# Designing a minibinder against a Poribacteria glycosyltransferase 61 protein

The target was a glycosyltransferase 61 catalytic domain-containing protein from a Poribacteria bacterium.

Target sequence: MQAQPAVADKIRNIRCLISKIELGPTLDLRRIFVLRGLVRRRMLMNEKELAYMLVKDFGFSVVNPGKLDIKGQVRHFRNARVIVGVHGGALTNALFANNLKALIEINTVMYRPHLAGISSQLNARHFCLAAKPLAIQEGATYNEYDQNMEIDLHTARAFFRDLFGGKWA

Starting binder sequence: MSYDEKFLILFYPGGELFLPMSDDNKDRVRYIIEAVKSLRKSGGKVKDLELEISSSYSEESKKILRELLKKLEEEEE

Computed backbone of the complex, before any changes:
């Protein structure tokens, strides 16, 4: 992406502004699953099941940044090392992390480079876990931005097991 | 070891795309074609992708999937 200088500049400006915010105590949330809140498009229909598995089996904390002001968002994400969520604006909270190791976005099989720029600026690994679209059927125009989806929990479990088992450490 | 999982991974500049698991090569082919269509809409090229196929796939399946990616790349010439 040769046009990425504008994205990189925006990211640097945002991080500079954030560095000027006086924070109280930060939270020690190292593994965060990001909720999108109430969303009517591109919903992960088994989001609760995924979140439960991540909390129970992999020690994730669930955060809904839409319920937080900017200070709260920074406090929650400052110490994040792994951030997981459905593709969307809520994942830009990754910008608040000082030592992010991996950003994992969930979407259908679409290649979406927008958030990869954040991972690049933070020197974090960028993973996409493709979910199966919950179909618009025969005769419908494919609309990759509007499809609801469902992630295969076996695939997700295997991915996180390998991730935390040292495959990329 | 956990390497016997049937992962199918597209490495692209800036990240790794883990495709949905399936036991059916028709699904795997469809997922790769859809991912490539999306890549091309974003200005990306297949020549910049690398496909990783878990060792647990049959040699026939690996051949089918690697040939698919090669054909998709040839379309861009």
């Amino acid at each position: 992406m040769q046009a990425q200088p504008a994205v990189a500049d925006k990211i640097r400006n945002i991080r500079c502004l954030i560095s000027k915010i006086e924070l109280g105590p930060t939270l020690d949330l190292r593994r965060i699953f990001v909720l999108r809140g109430l969303v009517r498009r591109r919903m992960l229909m088994n989001e609760k099941e995924l979140a439960y598995m991540l909390v129970k089996d992999f020690g994730f904390s669930v955060v809904n940044p839409g319920k937080l002001d900017i200070k709260g968002q920074v406090r929650h994400f400052r110490n994040a090392r792994v951030i997981v969520g459905v593709h969307g604006g809520a994942l830009t909270n990754a910008l608040f992390a000082n030592n992010l190791k991996a950003l994992i976005e969930i979407n259908t099989v679409m290649y979406r480079p927008h958030l990869a720029g954040i991972s690049s600026q933070l020197n974090a690994r960028h993973f996409c876990l493709a979910a199966k679209p919950l179909a618009i059927q025969e005769g419908a125009t494919y609309n990759e931005y509007d499809q609801n989806m469902e992630i295969d929990l076996h695939t997700a479990r295997a991915f996180f097991r390998d991730l935390f088992g040292g495959k990329w450490a | 070891m956990s390497y016997d999982e049937k992962f199918l991974i597209l490495f692209y500049p800036g990240g790794e795309l883990f495709l949905p698991m399936s036991d059916d090569n028709k699904d795997r082919v469809r997922y790769i074609i859809e991912a490539v269509k999306s890549l091309r809409k974003s200005g990306g090229k297949v020549k910049d992708l690398e496909l990783e196929i878990s060792s647990s796939y049959s040699e026939e399946s690996k051949k089918i999937l690697r040939e698919l990616l090669k054909k998709l790349e040839e379309e861009e010439e």

All structures and binding effects here are model predictions, and experiments might show something different.

## Trial 1: F18Q

F18Q reduced predicted binding. In the starting design, F18 sat on the binder's second strand, pairing its backbone with target C128 and A130 and resting its ring against F127, L129 and F159. The variant could not be placed reliably, but polar glutamine was probably a poor match for that hydrophobic patch.

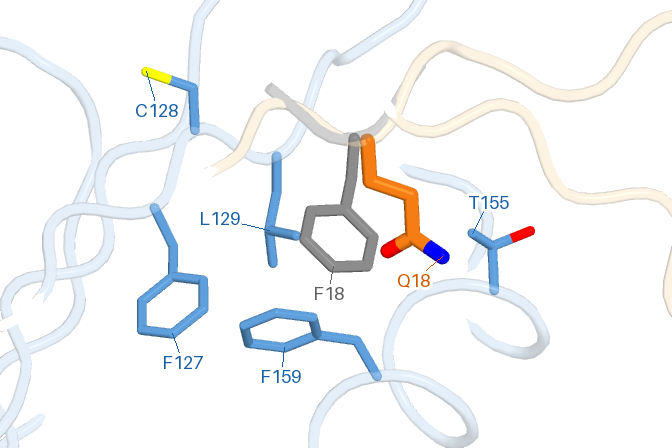
F18Q near target F127, L129 and F159, with the old side chain in gray, the new one in orange and target residues in blue. Throughout, dashed lines are the polar contacts of just the one model drawn; the description keeps to bonds found in a majority of the models.

## Trial 2: L17M

L17M was predicted to bind more tightly and became the parent. Leucine, on the same strand, had touched target C128. Methionine kept that contact and also reached V109, while binder F7 picked up target T155. A longer, more flexible nonpolar side chain may have fitted better between C128 and V109.

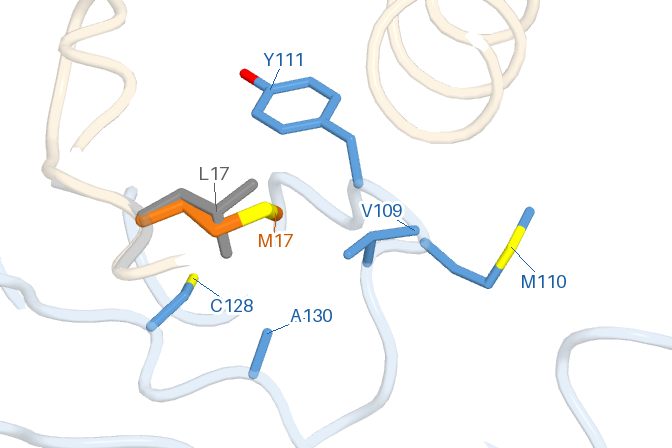
L17M with target V109, Y111 and C128.

## Trial 3: L19R+A35E

L19R+A35E scored far below the parent. Binder L19, in the loop after the second strand, had only grazed target V109 and A130, while A35 on the first helix lay against V109. The variant's position on the target was uncertain. Charges beside this nonpolar surface may have been costly, though the two swaps could not be separated.

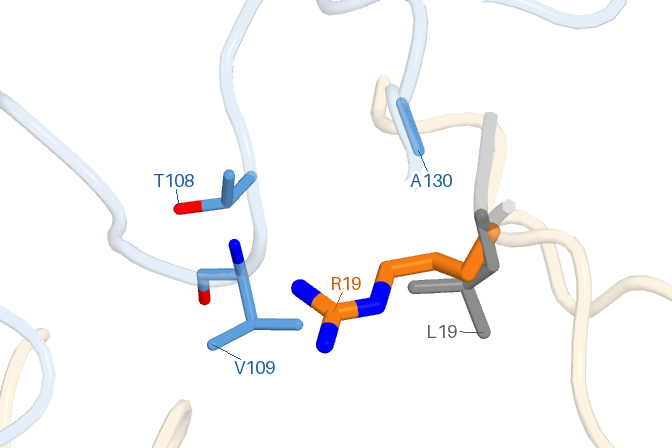
L19R beside target T108, V109 and A130.

## Trial 4: F18Y+Y31E

With F18Y+Y31E, the design was predicted to bind worse. Tyrosine at binder position 18 retained the backbone hydrogen bonds and contacts with target L129 and F159, but lost F127 and W168. On the first helix, glutamate hardly reached target V109, which Y31 had leaned against. Both swaps added polarity and gave up packing, so either could have been responsible.

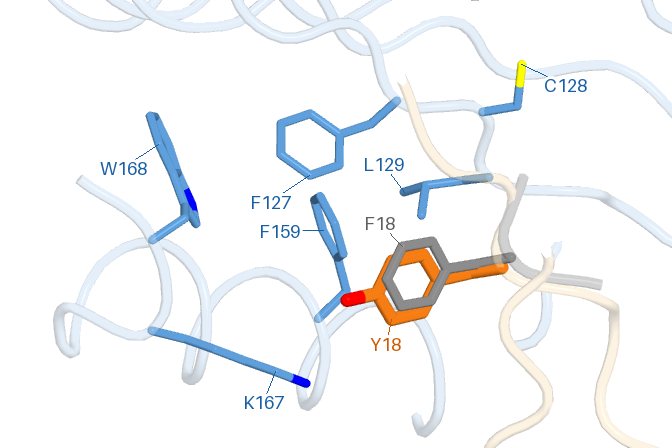
F18Y among target F127, L129, F159 and W168.

## Trial 5: E5Y+L39I

Predicted binding improved with E5Y+L39I, and both swaps were carried forward. In the binder's N-terminal loop, E5 had rested on target A158, and tyrosine extended the packing to H154. Helix position 39 met target Y111 with either side chain, and binder M17 now touched Y111 too. The ring's broader coverage was a plausible source of the gain, but neither swap was tried alone.

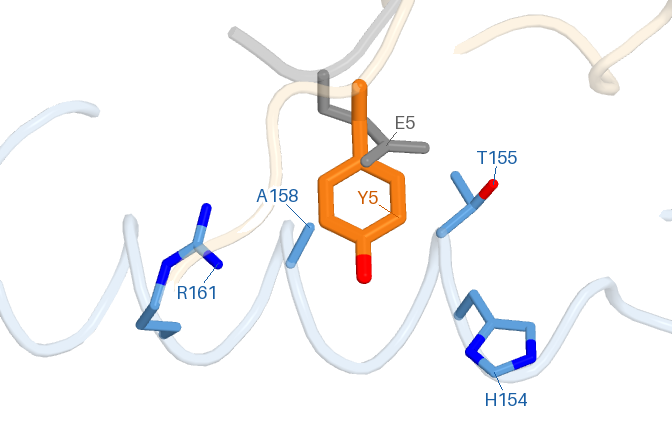
E5Y against target H154, T155, A158 and R161.

## Trial 6: Y12F

Y12F scored above the parent and replaced it. On the binder's first strand, Y12 had packed against target Y111 and hydrogen-bonded to H126. Phenylalanine kept only the packing. Elsewhere, binder Y5 gained target T155 and binder M17 lost Y111. The contacts did not clearly explain the improvement, though the hydrogen bond may not have repaid the cost of stripping water from the hydroxyl.

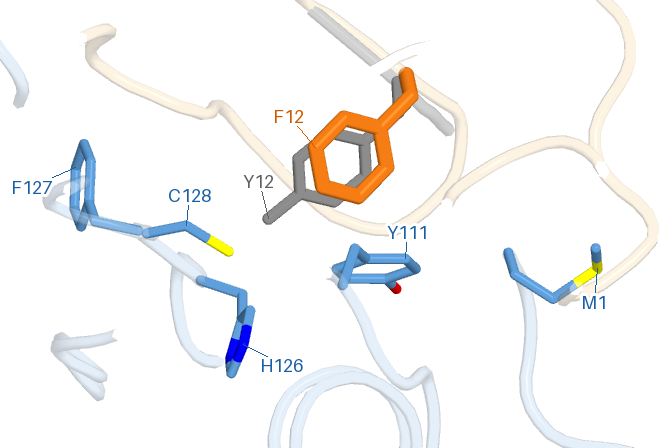
Y12F with target Y111 and H126.

## Trial 7: F18A

F18A was predicted to bind more weakly. Alanine preserved the backbone pairing and still touched target F159, but no longer reached F127, L129 or W168. Binder F7 and I9 also lost W168, and new contacts from binder M21 and S38 did not compensate. The large ring seemed to hold a hydrophobic cluster together.

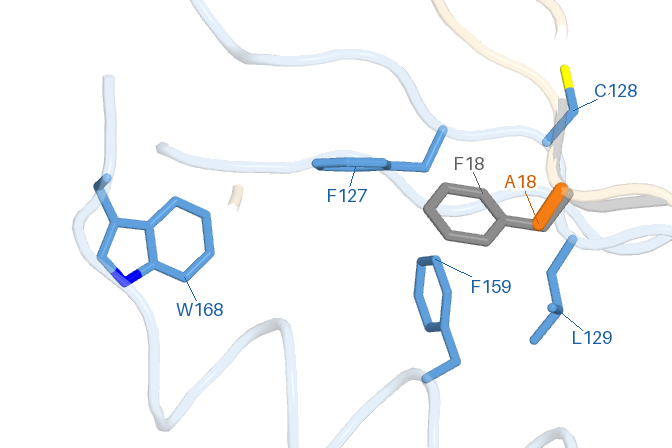
F18A facing target F127, L129, F159 and W168.

## Trial 8: F18Q

F18Q, now made in the updated parent, scored below it. This time the backbone bonds to target C128 and A130 could be seen to survive, but the side chain packed only against L129. Binder F7 lost target T155 and A158, and binder Y3 lost R161. Strand pairing apparently could not make up for the missing phenyl ring.

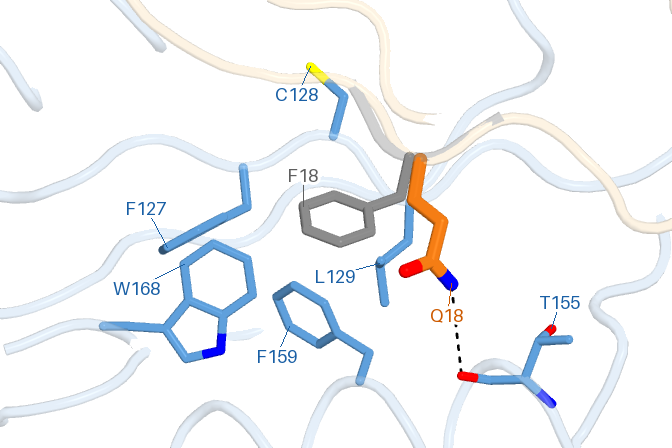
F18Q alongside target F127, L129, F159 and W168.

## Trial 9: P13I+A35Q

Predicted binding fell sharply with P13I+A35Q. Binder P13, in the loop between the strands, had made a backbone hydrogen bond with target M1, and binder A35 had contacted V109. No dependable binding arrangement emerged. Losing proline may have loosened the turn, or glutamine may have crowded V109.

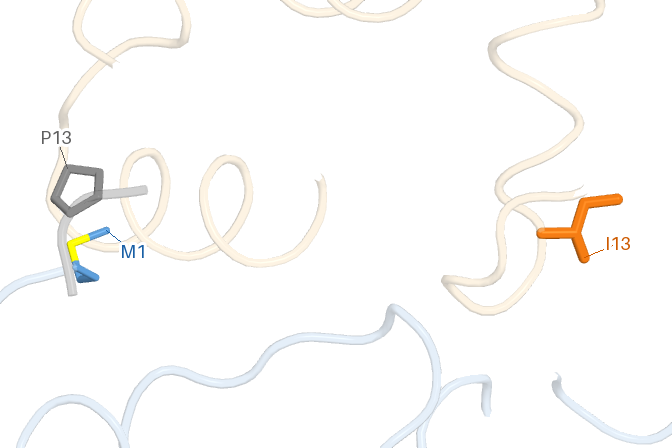
P13I near target M1, with the variant laid onto the earlier design's pose.

## Trial 10: E16D

E16D was predicted to bind much worse. On the binder's second strand, aspartate kept glutamate's salt bridge to target R125 and its backbone bonds to H126 and C128, but lost the packing against F127. Binder F7 also lost target T155 and W168. Charge alone was evidently not enough. Glutamate's extra methylene and greater tolerance for strand geometry may both have mattered.

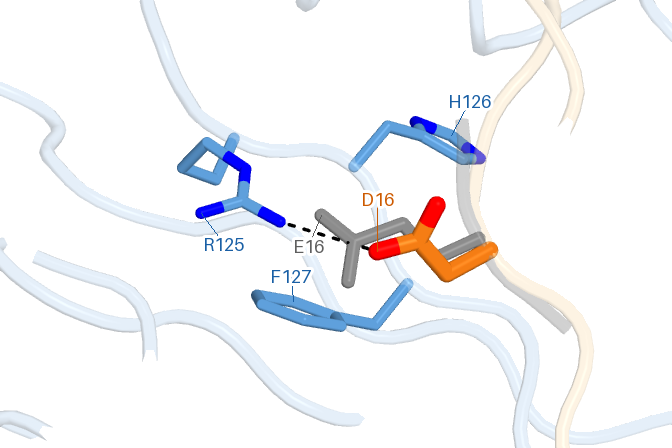
E16D next to target R125, H126 and F127.

## Trial 11: D27E

D27E left predicted binding essentially unchanged, and the parent was kept. Neither side chain at this position on the binder's first helix made a lasting contact with the target, which probably explained the tolerance. Binder Y3 lost target R161 at no apparent cost.

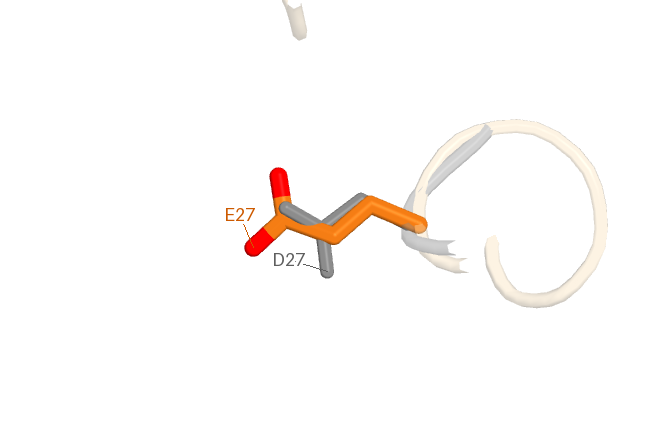
D27E, with no target residue close enough to be drawn.

## Trial 12: M17P

M17P scored far below the parent. Binder M17 had bridged target V109 and C128, and the proline variant could not be positioned with confidence. Proline lacks a backbone NH and restricts the chain, so it probably distorted the strand between binder E16 and F18, both of which paired with the target.

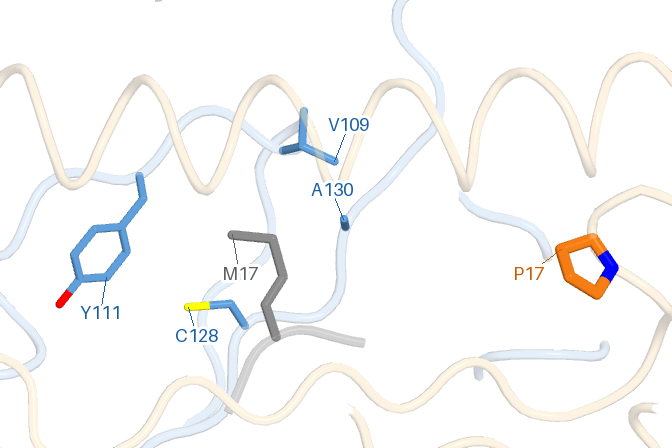
M17P near target V109, Y111 and C128, with the variant laid onto the earlier design's pose.

## Trial 13: Y31L

Y31L greatly reduced predicted binding. Leucine only brushed target V109, where the tyrosine had packed. Binder P20 lost V109 as well, and binder F7 lost target W168. As glutamate had also fallen short here, the position seemed to need the ring's reach, although the contacts did not explain why leucine was so costly.

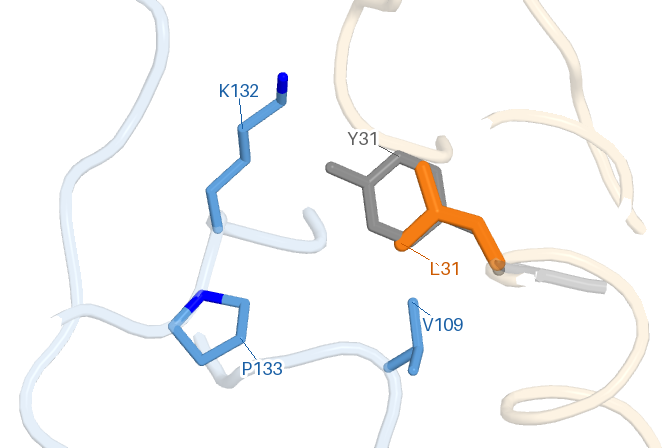
Y31L with target V109, K132 and P133.

## Trial 14: S42Y

S42Y scored about level with the parent and was not retained. Serine, on the binder's first helix, had hydrogen-bonded to the backbone of target Y111 and touched Y111 and P113. Tyrosine kept only P113. Binder F12 gained target C128 and binder M17 regained Y111, while binder A35 and Y3 lost their contacts. These shifts may have roughly cancelled.

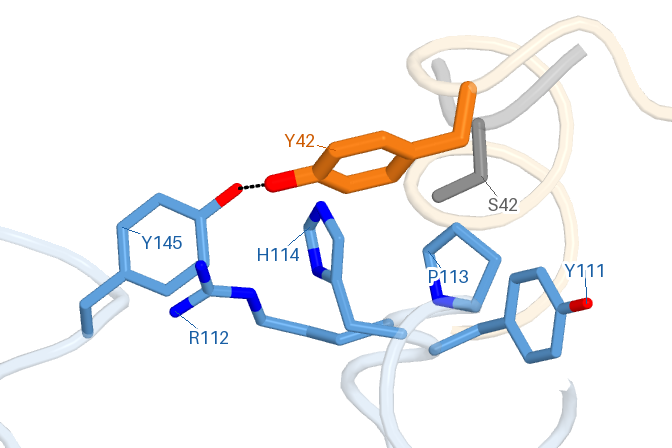
S42Y beside target Y111, R112 and P113.

## Trial 15: P20M+A35I

P20M+A35I was predicted to bind far more weakly. Binder P20, in the loop after the second strand, had nestled against target V109, A130, A131 and K132, with binder A35 also on V109. The variant's placement was unresolved. Every larger residue at position 35 had accompanied a steep drop, suggesting limited room, but a second swap was always present and could have been the cause.

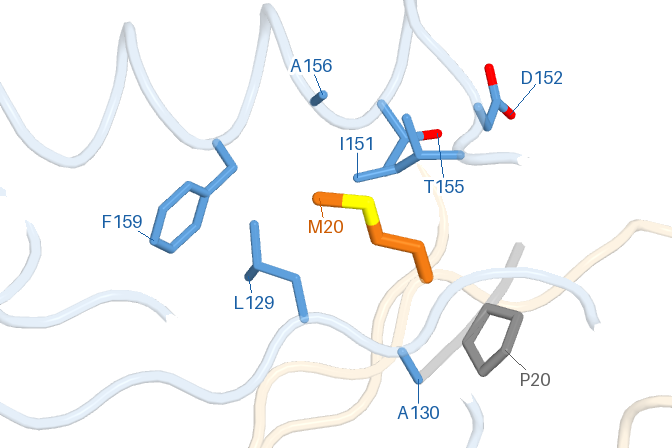
P20M near target L129, A130, D152 and T155.

## The resulting design

The best design was the parent from trial 6, carrying E5Y+Y12F+L17M+L39I. It scored far above the starting design, and its interface was predicted with confidence.

Final binder sequence: MSYDYKFLILFFPGGEMFLPMSDDNKDRVRYIIEAVKSIRKSGGKVKDLELEISSSYSEESKKILRELLKKLEEEEE

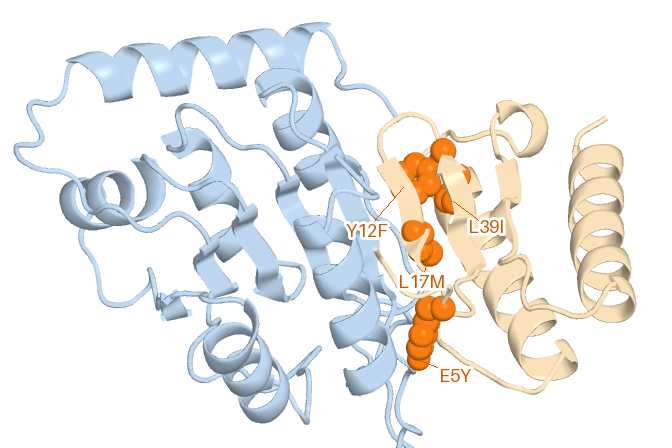
The whole final complex, with the target in pale blue, the binder in pale orange and side chains that differ from the start as orange spheres.

## What the predictions favored against this target

The predictions favored a binder strand paired with the backbone of target H126, C128 and A130. Along it, binder position 16 did best with glutamate, which reached both target R125 and F127, and position 17 with methionine, spanning V109 and C128. Position 18 preferred phenylalanine against target F127, L129, F159 and W168. Aspartate at 16, proline at 17, and small or polar side chains at 18 were choices to avoid.

Aromatic rings suited the flanking surfaces. Binder F12 was preferred to tyrosine beside target Y111, and binder Y31 to leucine beside V109. Binder Y5 and F7 covered the target helix around T155 and A158, with Y5 also hydrogen-bonding to T155, although its benefit was seen only together with I39.

The evidence for keeping binder P13, L19, P20 and a small residue at 35 was weaker, resting on paired swaps. Binder positions 27 and 42 each tolerated the replacement tried. Overall, the predictions favored intact strand pairing surrounded by close nonpolar packing, even where that meant giving up a side-chain hydrogen bond.